Side-chain swaps in a nanobody against a HigB family toxin

The target is a type II toxin-antitoxin system HigB family toxin from unclassified Caldilineaceae.

Target sequence: MDLINEPIIDRAKRKHADARDWLTNWCHEVRSSSWENPDAVRNLFPRASILPDNRVVFRVKGNRYRLIVHIDYRKGIVVAVFFGTHAEYDEFNAREA

Starting nanobody, numbered sequentially along its chain: DVQLVESGGGLVQAGGSLGLSCAASGTINSLNFMGWYRQAPGKQREMVATSFSDGKILYADSAKGRFTISRDNAKNTVYLQMNSLKPEDTAVYYCNYVAYRPFRPPREYWGQGTQVTVSS

The predicted pose of the binder on its target:
């Protein structure tokens, strides 16, 4: 898959040292994978939440952080749209129209 | 809302060049992609090139080596330079804009299209 908006991941690595190795491995898995459907994502990340409209929420370091992506399976792209703590996730989800 | 205005289409001889532009206006999301699709009569709309707001670029195989996409983020404008044009490049070219939102589905917008005709 092609990873889009990687700077959000880079900022997360700098801000949250305990997530750095997980995010590095996640980026590697994304670039080395050809996900054709949501089941392919869950095969690698069984605890990922599959949401409507091809959104996926990854749990990072147990439940400390959430990573949200949009996946276009036909184009083979993964767009990173959010990284934050569980509290930040709840706050921004409530605010977004 | 986002509005897209394409320009630069026209008639050109095979082997020639054309430049297309598309300006986006309205509510512009920071995380987006802008690109070009084309549709020949009786065919499905197909991707030509896509430029992401982070600078990543994707090309269709048919466009690689002949077409160059670029963007000006300050003007919210995307450009397609088309070189070595062939009659099979004849189509209506559509600007496409997709805005990503973390907690909502992405929004997709299309221009009205600009005709490109390549004569032999």
């Amino acid at each position: 898959m092609d990873l889009i908006n990687e700077p959000i991941i880079d900022r997360a690595k700098r801000k949250h040292a305990d997530a750095r190795d997980w995010l590095t491995n996640w980026c590697h898995e994304v670039r080395s994978s050809s996900w054709e459907n949501p089941d392919a994502v869950r095969n690698l990340f069984p605890r990922a939440s599959i949401l409507p409209d091809n959104r996926v929420v990854f749990r990072v370091k147990g439940n400390r952080y959430r990573l949200i992506v949009h996946i276009d399976y036909r184009k083979g792209i993964v767009v990173a749209v959010f990284f934050g703590t569980h509290a930040e996730y709840d706050e921004f989800n409530a605010r977004e129209a | 809302d986002v509005q897209l205005v394409e320009s630069g289409g026209g008639l050109v001889q095979a082997g020639g060049s054309l430049g297309l532009s598309c300006a986006a206006s309205g509510t512009i999301n920071s995380l987006n992609f802008m690109g070009w699709y084309r549709q020949a009569p009786g065919k499905q709309r197909e991707m030509v090139a896509t430029s992401f707001s982070d600078g990543k670029i994707l090309y269709a195989d048919s466009a690689k080596g002949r077409f160059t996409i670029s963007r000006d983020n300050a003007k919210n404008t995307v450009y397609l330079q088309m070189n070595s044009l062939k009659p099979e490049d004849t189509a209506v070219y559509y600007c496409n804009y997709v805005a990503y939102r973390p907690f909502r589905p992405p929004r997709e917008y299309w221009g009205q299209g600009t005709q490109v005709t390549v004569s032999s």

All structures and outcomes here are computed by a structural model and have not been checked by measurement.

1. Is F103->K predicted to hurt or help binding? Result: It hurts. In the starting binder, F103 of CDR3 nestles among the target's I68, F82, Y89, F92, N93 and E96, while its backbone hydrogen-bonds to R55 and E96. With lysine there, the model cannot place the binder reliably. A flexible, charged chain is probably a poor substitute for a ring in this largely aromatic pocket. The starting design remains the incumbent, the best so far and the basis for the next variant.

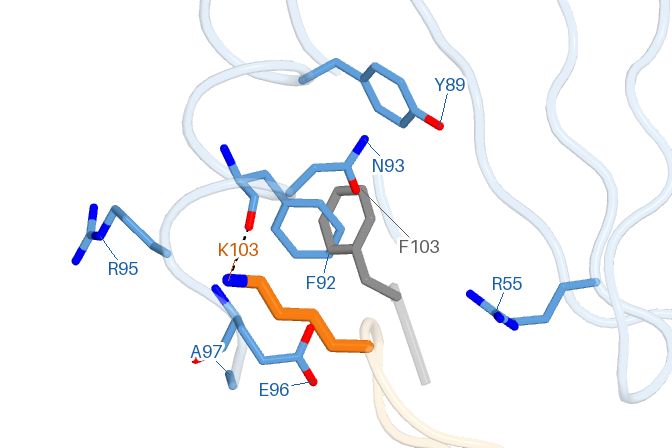
F103->K near target R55, Y89, F92 and E96, with the old side chain gray, the new one orange and the target's residues blue. Each close-up shows one of several predicted models, with close polar atoms joined by dashes; the text counts only contacts that most of the models share.

2. Is the V98->L variant worth synthesizing for tighter binding? Result: Yes, the predicted gain is large. Neither residue at this CDR3 position touches the target consistently, so direct contacts do not explain it. Elsewhere, binder F33 gains contact with target I4 and I77, binder F52 trades I77 for N5, and binder L31 leaves N5. The larger side chain may act indirectly, by changing how the loops sit. This variant becomes the incumbent.

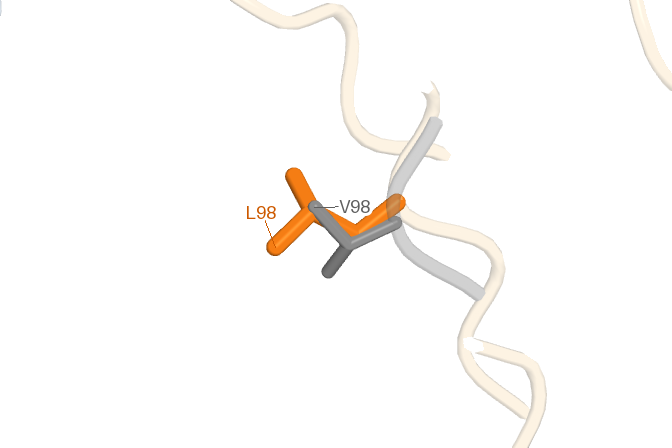
V98->L, with no target residue close enough to be drawn.

3. Would F52->H/F103->V/P105->V loosen the binder's grip? Result: Yes, its predicted grip loosens greatly. In the incumbent, F52 of CDR2 lies against target I4, N5 and V79, F103 fills the aromatic pocket, and P105 of CDR3 rests on target D53. The variant has no dependable bound arrangement. Valine may be too small for the pocket, and removing proline may slacken the loop, but the swaps cannot be judged separately. None is kept.

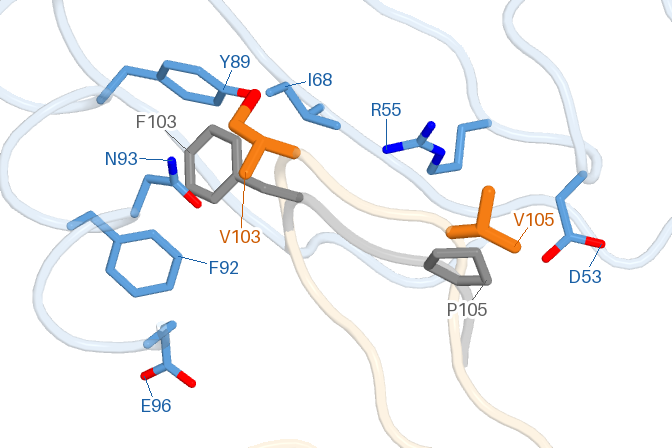
F103->V and P105->V near target D53, R55, Y89 and F92.

4. Gain, loss or no change from L98->E/P102->R/P106->K? Result: A predicted gain. Each new CDR3 side chain finds an opposite charge. E98 forms a salt bridge with target K75, where leucine made no lasting contact. R102 keeps proline's contacts with target V81 and F82 and adds a salt bridge to E96. K106 gives up proline's contact with target H70 and pairs with D72, though it also sits near the positive K75.

Some contacts go, including the hydrogen bond from binder D54 to the backbone of target N5. Charge matching plausibly outweighs these costs, although no single swap can take the credit. All three enter the incumbent.

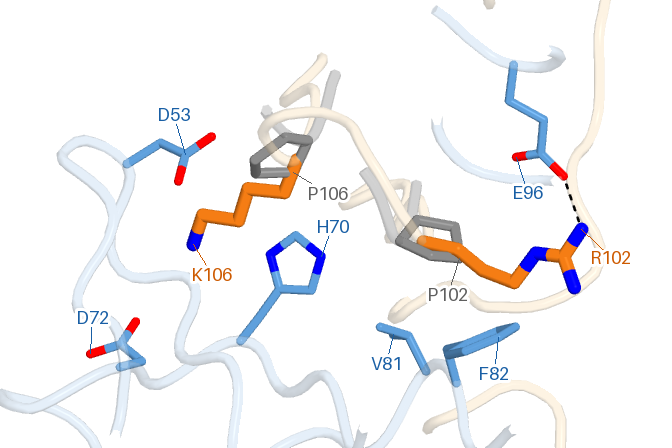
P102->R and P106->K near target H70, D72, V81, F82 and E96.

5. Does the model say F52->S hurts or helps binding? Result: It helps. The phenylalanine lies against target I4, N5 and V79, whereas serine only grazes I4. Meanwhile binder L31 picks up N5 and V79, and binder T50 reaches K75. Removing the ring may let its neighbors settle closer, so a large hydrophobic residue is not necessarily useful just because it touches the target. S52 joins the incumbent.

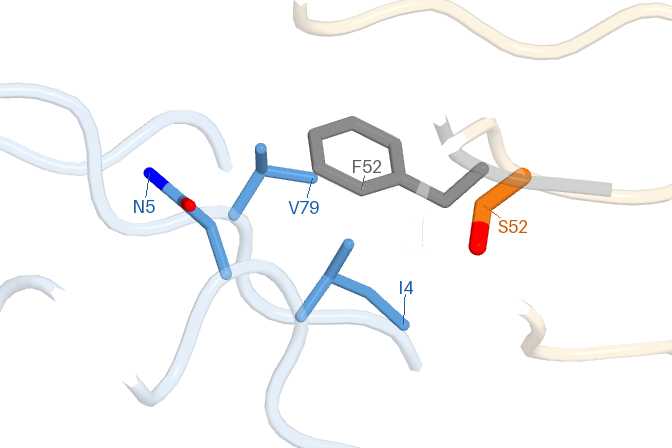
F52->S beside target I4, N5 and V79.

6. Does D54->L/K56->W/F103->Q merit making for tighter binding? Result: No, it is predicted to bind far worse. In CDR2, binder D54 has regained its hydrogen bond to the backbone of target N5, and leucine replaces that with simple contact. W56 keeps lysine's contact with target I4, reaches I77 and hydrogen-bonds to D2. Q103 hydrogen-bonds to target N93 but loses I68, F82 and Y89, and binder R102 loses its salt bridge. The underfilled pocket is a likely cause, though the swaps are not tested apart. The incumbent stays.

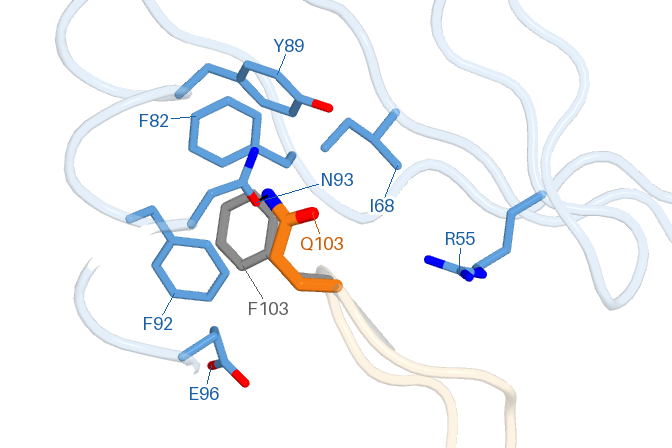
F103->Q among target R55, I68, F82, Y89, F92 and N93.

7. If E98->G/Y100->W/R101->V were made, would it lose grip? Result: Yes, the modelled loss is severe. In the incumbent's CDR3, E98 pairs with target K75, Y100 lies over H70 and V79, and the backbone of R101 hydrogen-bonds to H70. The model finds no convincing placement for the variant. Glycine removes a charge and adds flexibility, tryptophan may crowd the target's strands, and valine may alter the loop's shape. Any of these could contribute, and all three swaps are dropped.

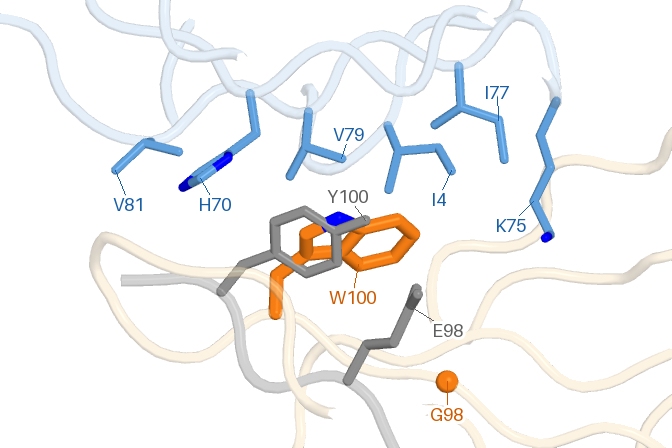
Y100->W and E98->G near target H70, K75, I77 and V79.

8. Does F103->W/P105->H/K106->T bring a gain, a loss or no change? Result: A large predicted loss. The incumbent has F103 in the pocket, P105 against target D53 and R55, and K106 paired with target D72. How the variant would bind is uncertain. Tryptophan is aromatic but may be too bulky, histidine lacks proline's rigidity, and threonine cannot form a salt bridge. Their separate effects are unknown, and the incumbent holds.

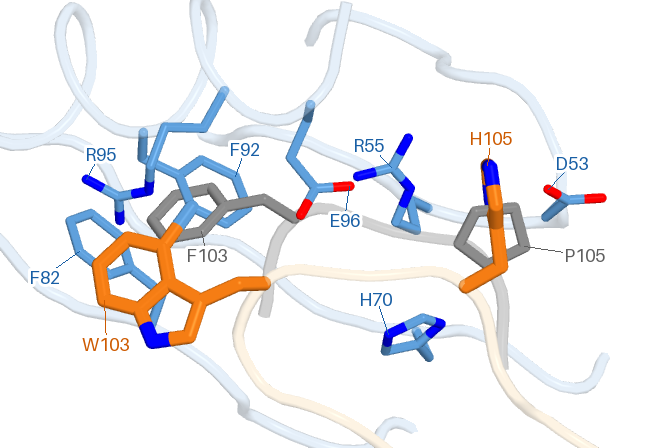
F103->W and P105->H near target D53, R55, F82 and F92.

9. Is R104->S expected to hurt or help binding? Result: Neither. In the incumbent, this CDR3 arginine leans on target A97 and forms no salt bridge. Serine just brushes target R55, H70 and E96. Although it lies next to the pocket residue, the arginine's length and charge appear to add little. The incumbent keeps R104.

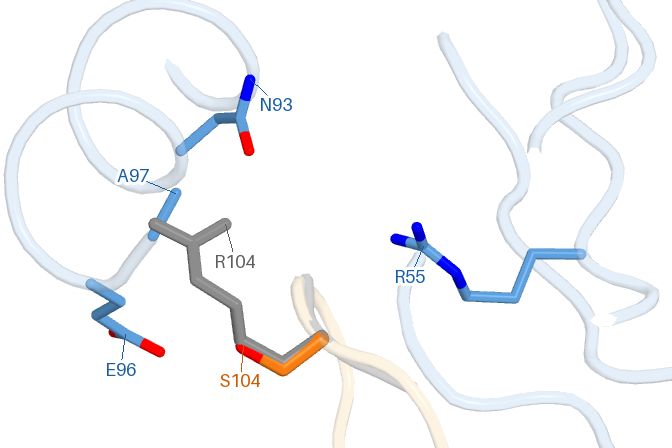
R104->S near target R55, E96 and A97.

10. Would L31->G be worth synthesizing to tighten binding? Result: No, it is expected to bind worse. L31 in CDR1 sits against target N5 and V79, which glycine scarcely reaches. Binder M47 and T50 also lose touch with target K75, while binder D54 gains I4. Leucine probably supplies useful hydrophobic cover for V79 and helps seat the binder. It stays in the incumbent.

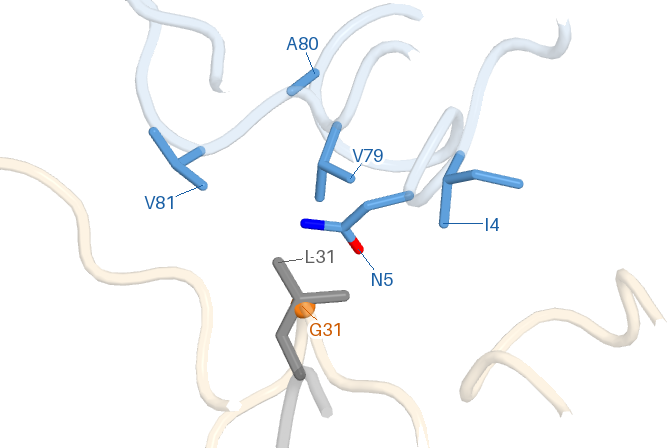
L31->G beside target I4, N5, V79 and V81.

11. Would the F103->L variant lose grip on the target? Result: Yes, its computed grip is much weaker. Leucine preserves the backbone hydrogen bond to target R55 and still meets Y89, F92 and E96, but misses I68, F82 and N93. Binder R102 also loses target F82, and a new salt bridge from binder R104 to target E96 does not compensate. Hydrophobicity alone seems insufficient: the pocket appears to need the reach and flat shape of the ring. The incumbent is unchanged.

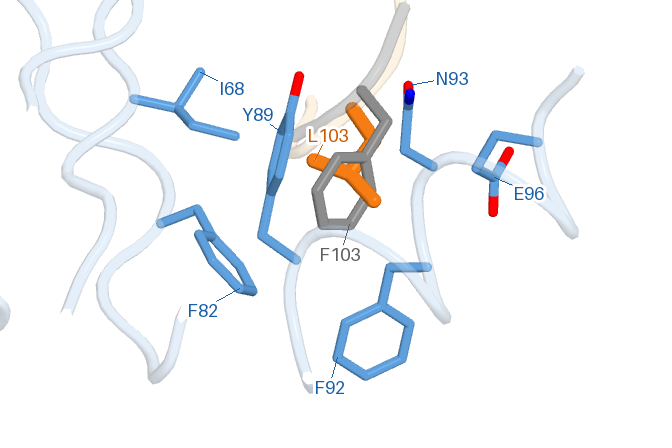
F103->L among target I68, F82, Y89, F92, N93 and E96.

12. Gain, loss or no change from R102->K? Result: A predicted loss. Arginine lies along target V81 and F82 and forms a salt bridge with E96, while lysine retains only V81. The charge is the same, so arginine's longer reach and broad, flat tip probably let it do both jobs. The incumbent retains R102.

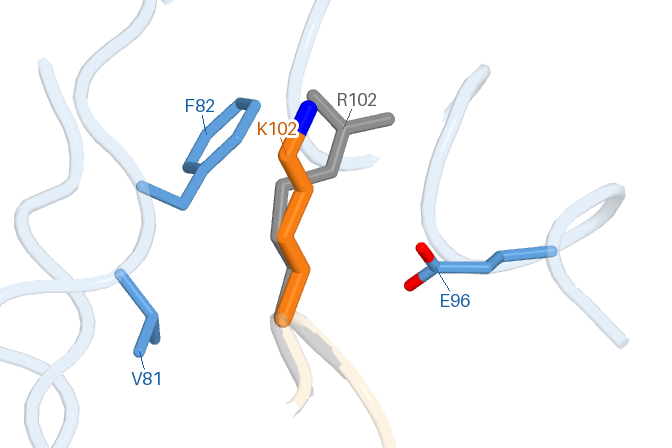
R102->K beside target V81, F82 and E96.

13. In the model, does F103->N hurt or help binding? Result: It hurts badly. Asparagine touches target F92 and E96 and hydrogen-bonds to N93, but loses I68, F82, Y89 and the backbone bond to R55. Nearby, binder R102 lets go of target F82 and its salt bridge, and binder P105 leaves R55. A small polar residue apparently neither fills the pocket nor holds the surrounding loop in place. The swap is discarded.

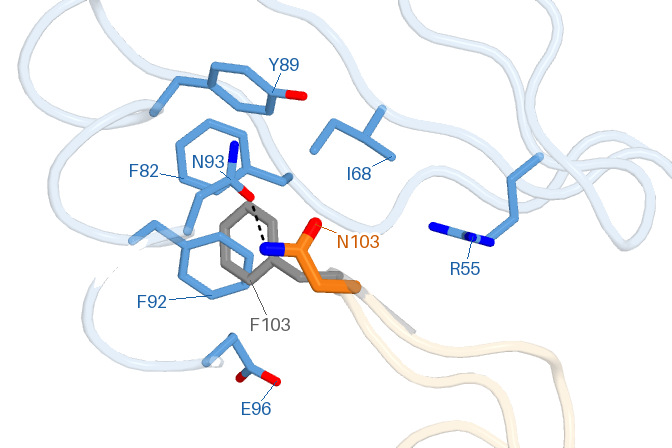
F103->N among target R55, I68, F82, Y89, F92 and N93.

14. Is F103->P worth making if the goal is tighter binding? Result: No, predicted binding is far worse. The model settles on no trustworthy complex, so the new contacts are unknown. Proline's compact ring probably cannot span the pocket from target I68 to Y89 as phenylalanine does, and it may also distort the backbone that bonds to target R55. The incumbent keeps F103.

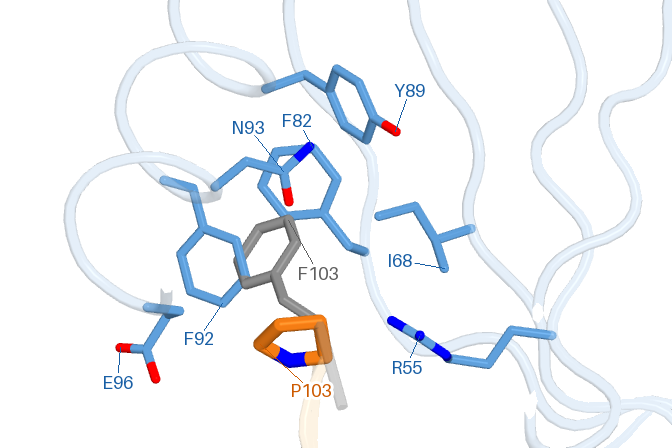
F103->P near target R55, I68, F82, Y89 and F92.

15. Would P105->Y cost the binder some grip? Result: Yes, its grip is predicted to loosen. Proline rests against target D53 and R55, while tyrosine, despite its size, meets only D53. Proline may fit this spot more snugly and help hold the bend of CDR3. It remains in the incumbent.

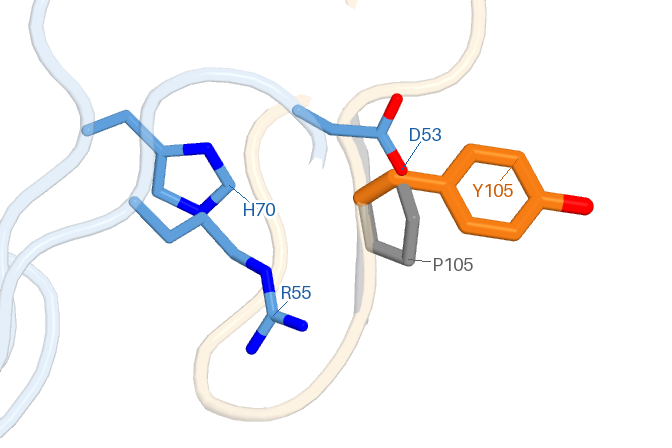
P105->Y near target D53, R55 and H70.

16. Is L31->Y a gain, a loss or no change? Result: A large predicted loss. Tyrosine keeps leucine's contact with target N5 but loses V79. Since glycine also fares worse than leucine here, the site seems to suit a medium-sized aliphatic side chain that can lie against the valine. The incumbent stands.

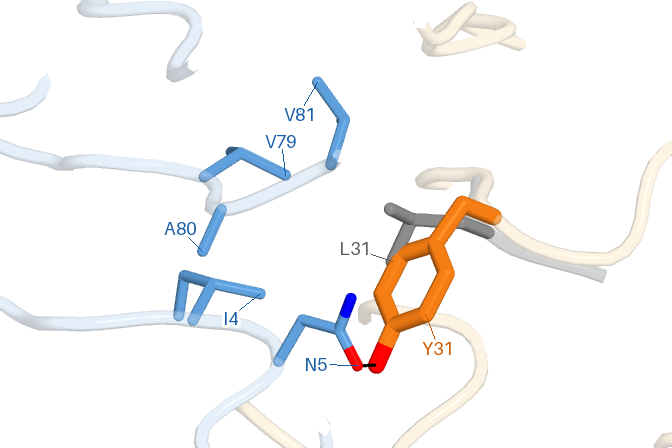
L31->Y beside target I4, N5, V79 and V81.

17. Is Y100->R predicted to hurt or help binding? Result: It hurts greatly. The tyrosine covers target H70 and V79, and with arginine the binder has no reliable placement. A flexible, charged side chain probably suits this mostly nonpolar strand surface poorly. The earlier tryptophan came with other swaps, so whether another ring could serve remains open. The incumbent keeps Y100.

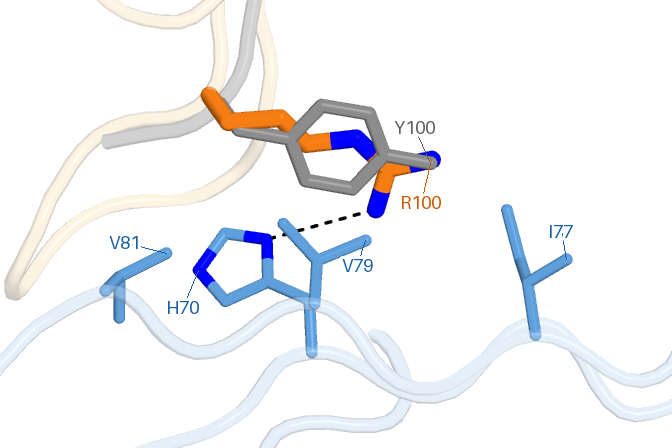
Y100->R near target H70, I77, V79 and V81.

The best design overall is variant 5, which carries F52->S/V98->E/P102->R/P106->K relative to the start. It is predicted to bind far better than the starting nanobody, and its interface is modelled with confidence.

Final sequence: DVQLVESGGGLVQAGGSLGLSCAASGTINSLNFMGWYRQAPGKQREMVATSSSDGKILYADSAKGRFTISRDNAKNTVYLQMNSLKPEDTAVYYCNYEAYRRFRPKREYWGQGTQVTVSS

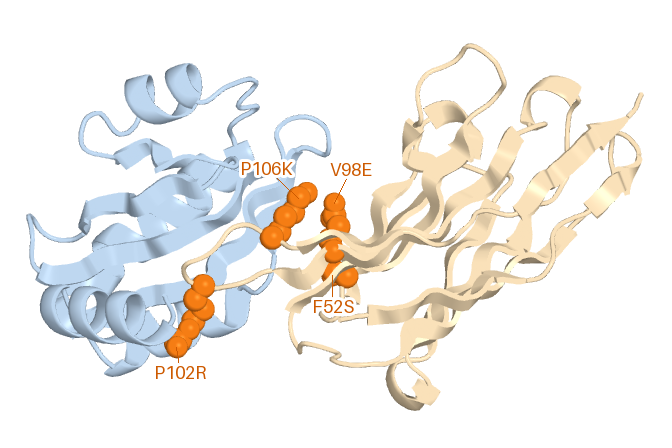
The whole final complex, with the target pale blue, the binder pale orange and the side chains that differ from the start as orange spheres.

What does this target want from a binder? Above all, the predictions favor phenylalanine at binder position 103, in the pocket formed by target I68, F82, Y89 and F92. They also favor binder Y100 over target H70 and V79, binder L31 against N5 and V79, and binder P105 beside D53 and R55.

Around these, they favor matched charges: binder R102 with target E96, binder E98 with K75, and binder K106 with D72. The last two are supported only as part of a combined change. Small serine is preferred to phenylalanine at binder position 52, and position 104 accepts either serine or arginine.

The predictions argue against aliphatic, polar or charged replacements for the binder's F103, arginine at 100, lysine at 102, tyrosine at 105, and either glycine or tyrosine at 31.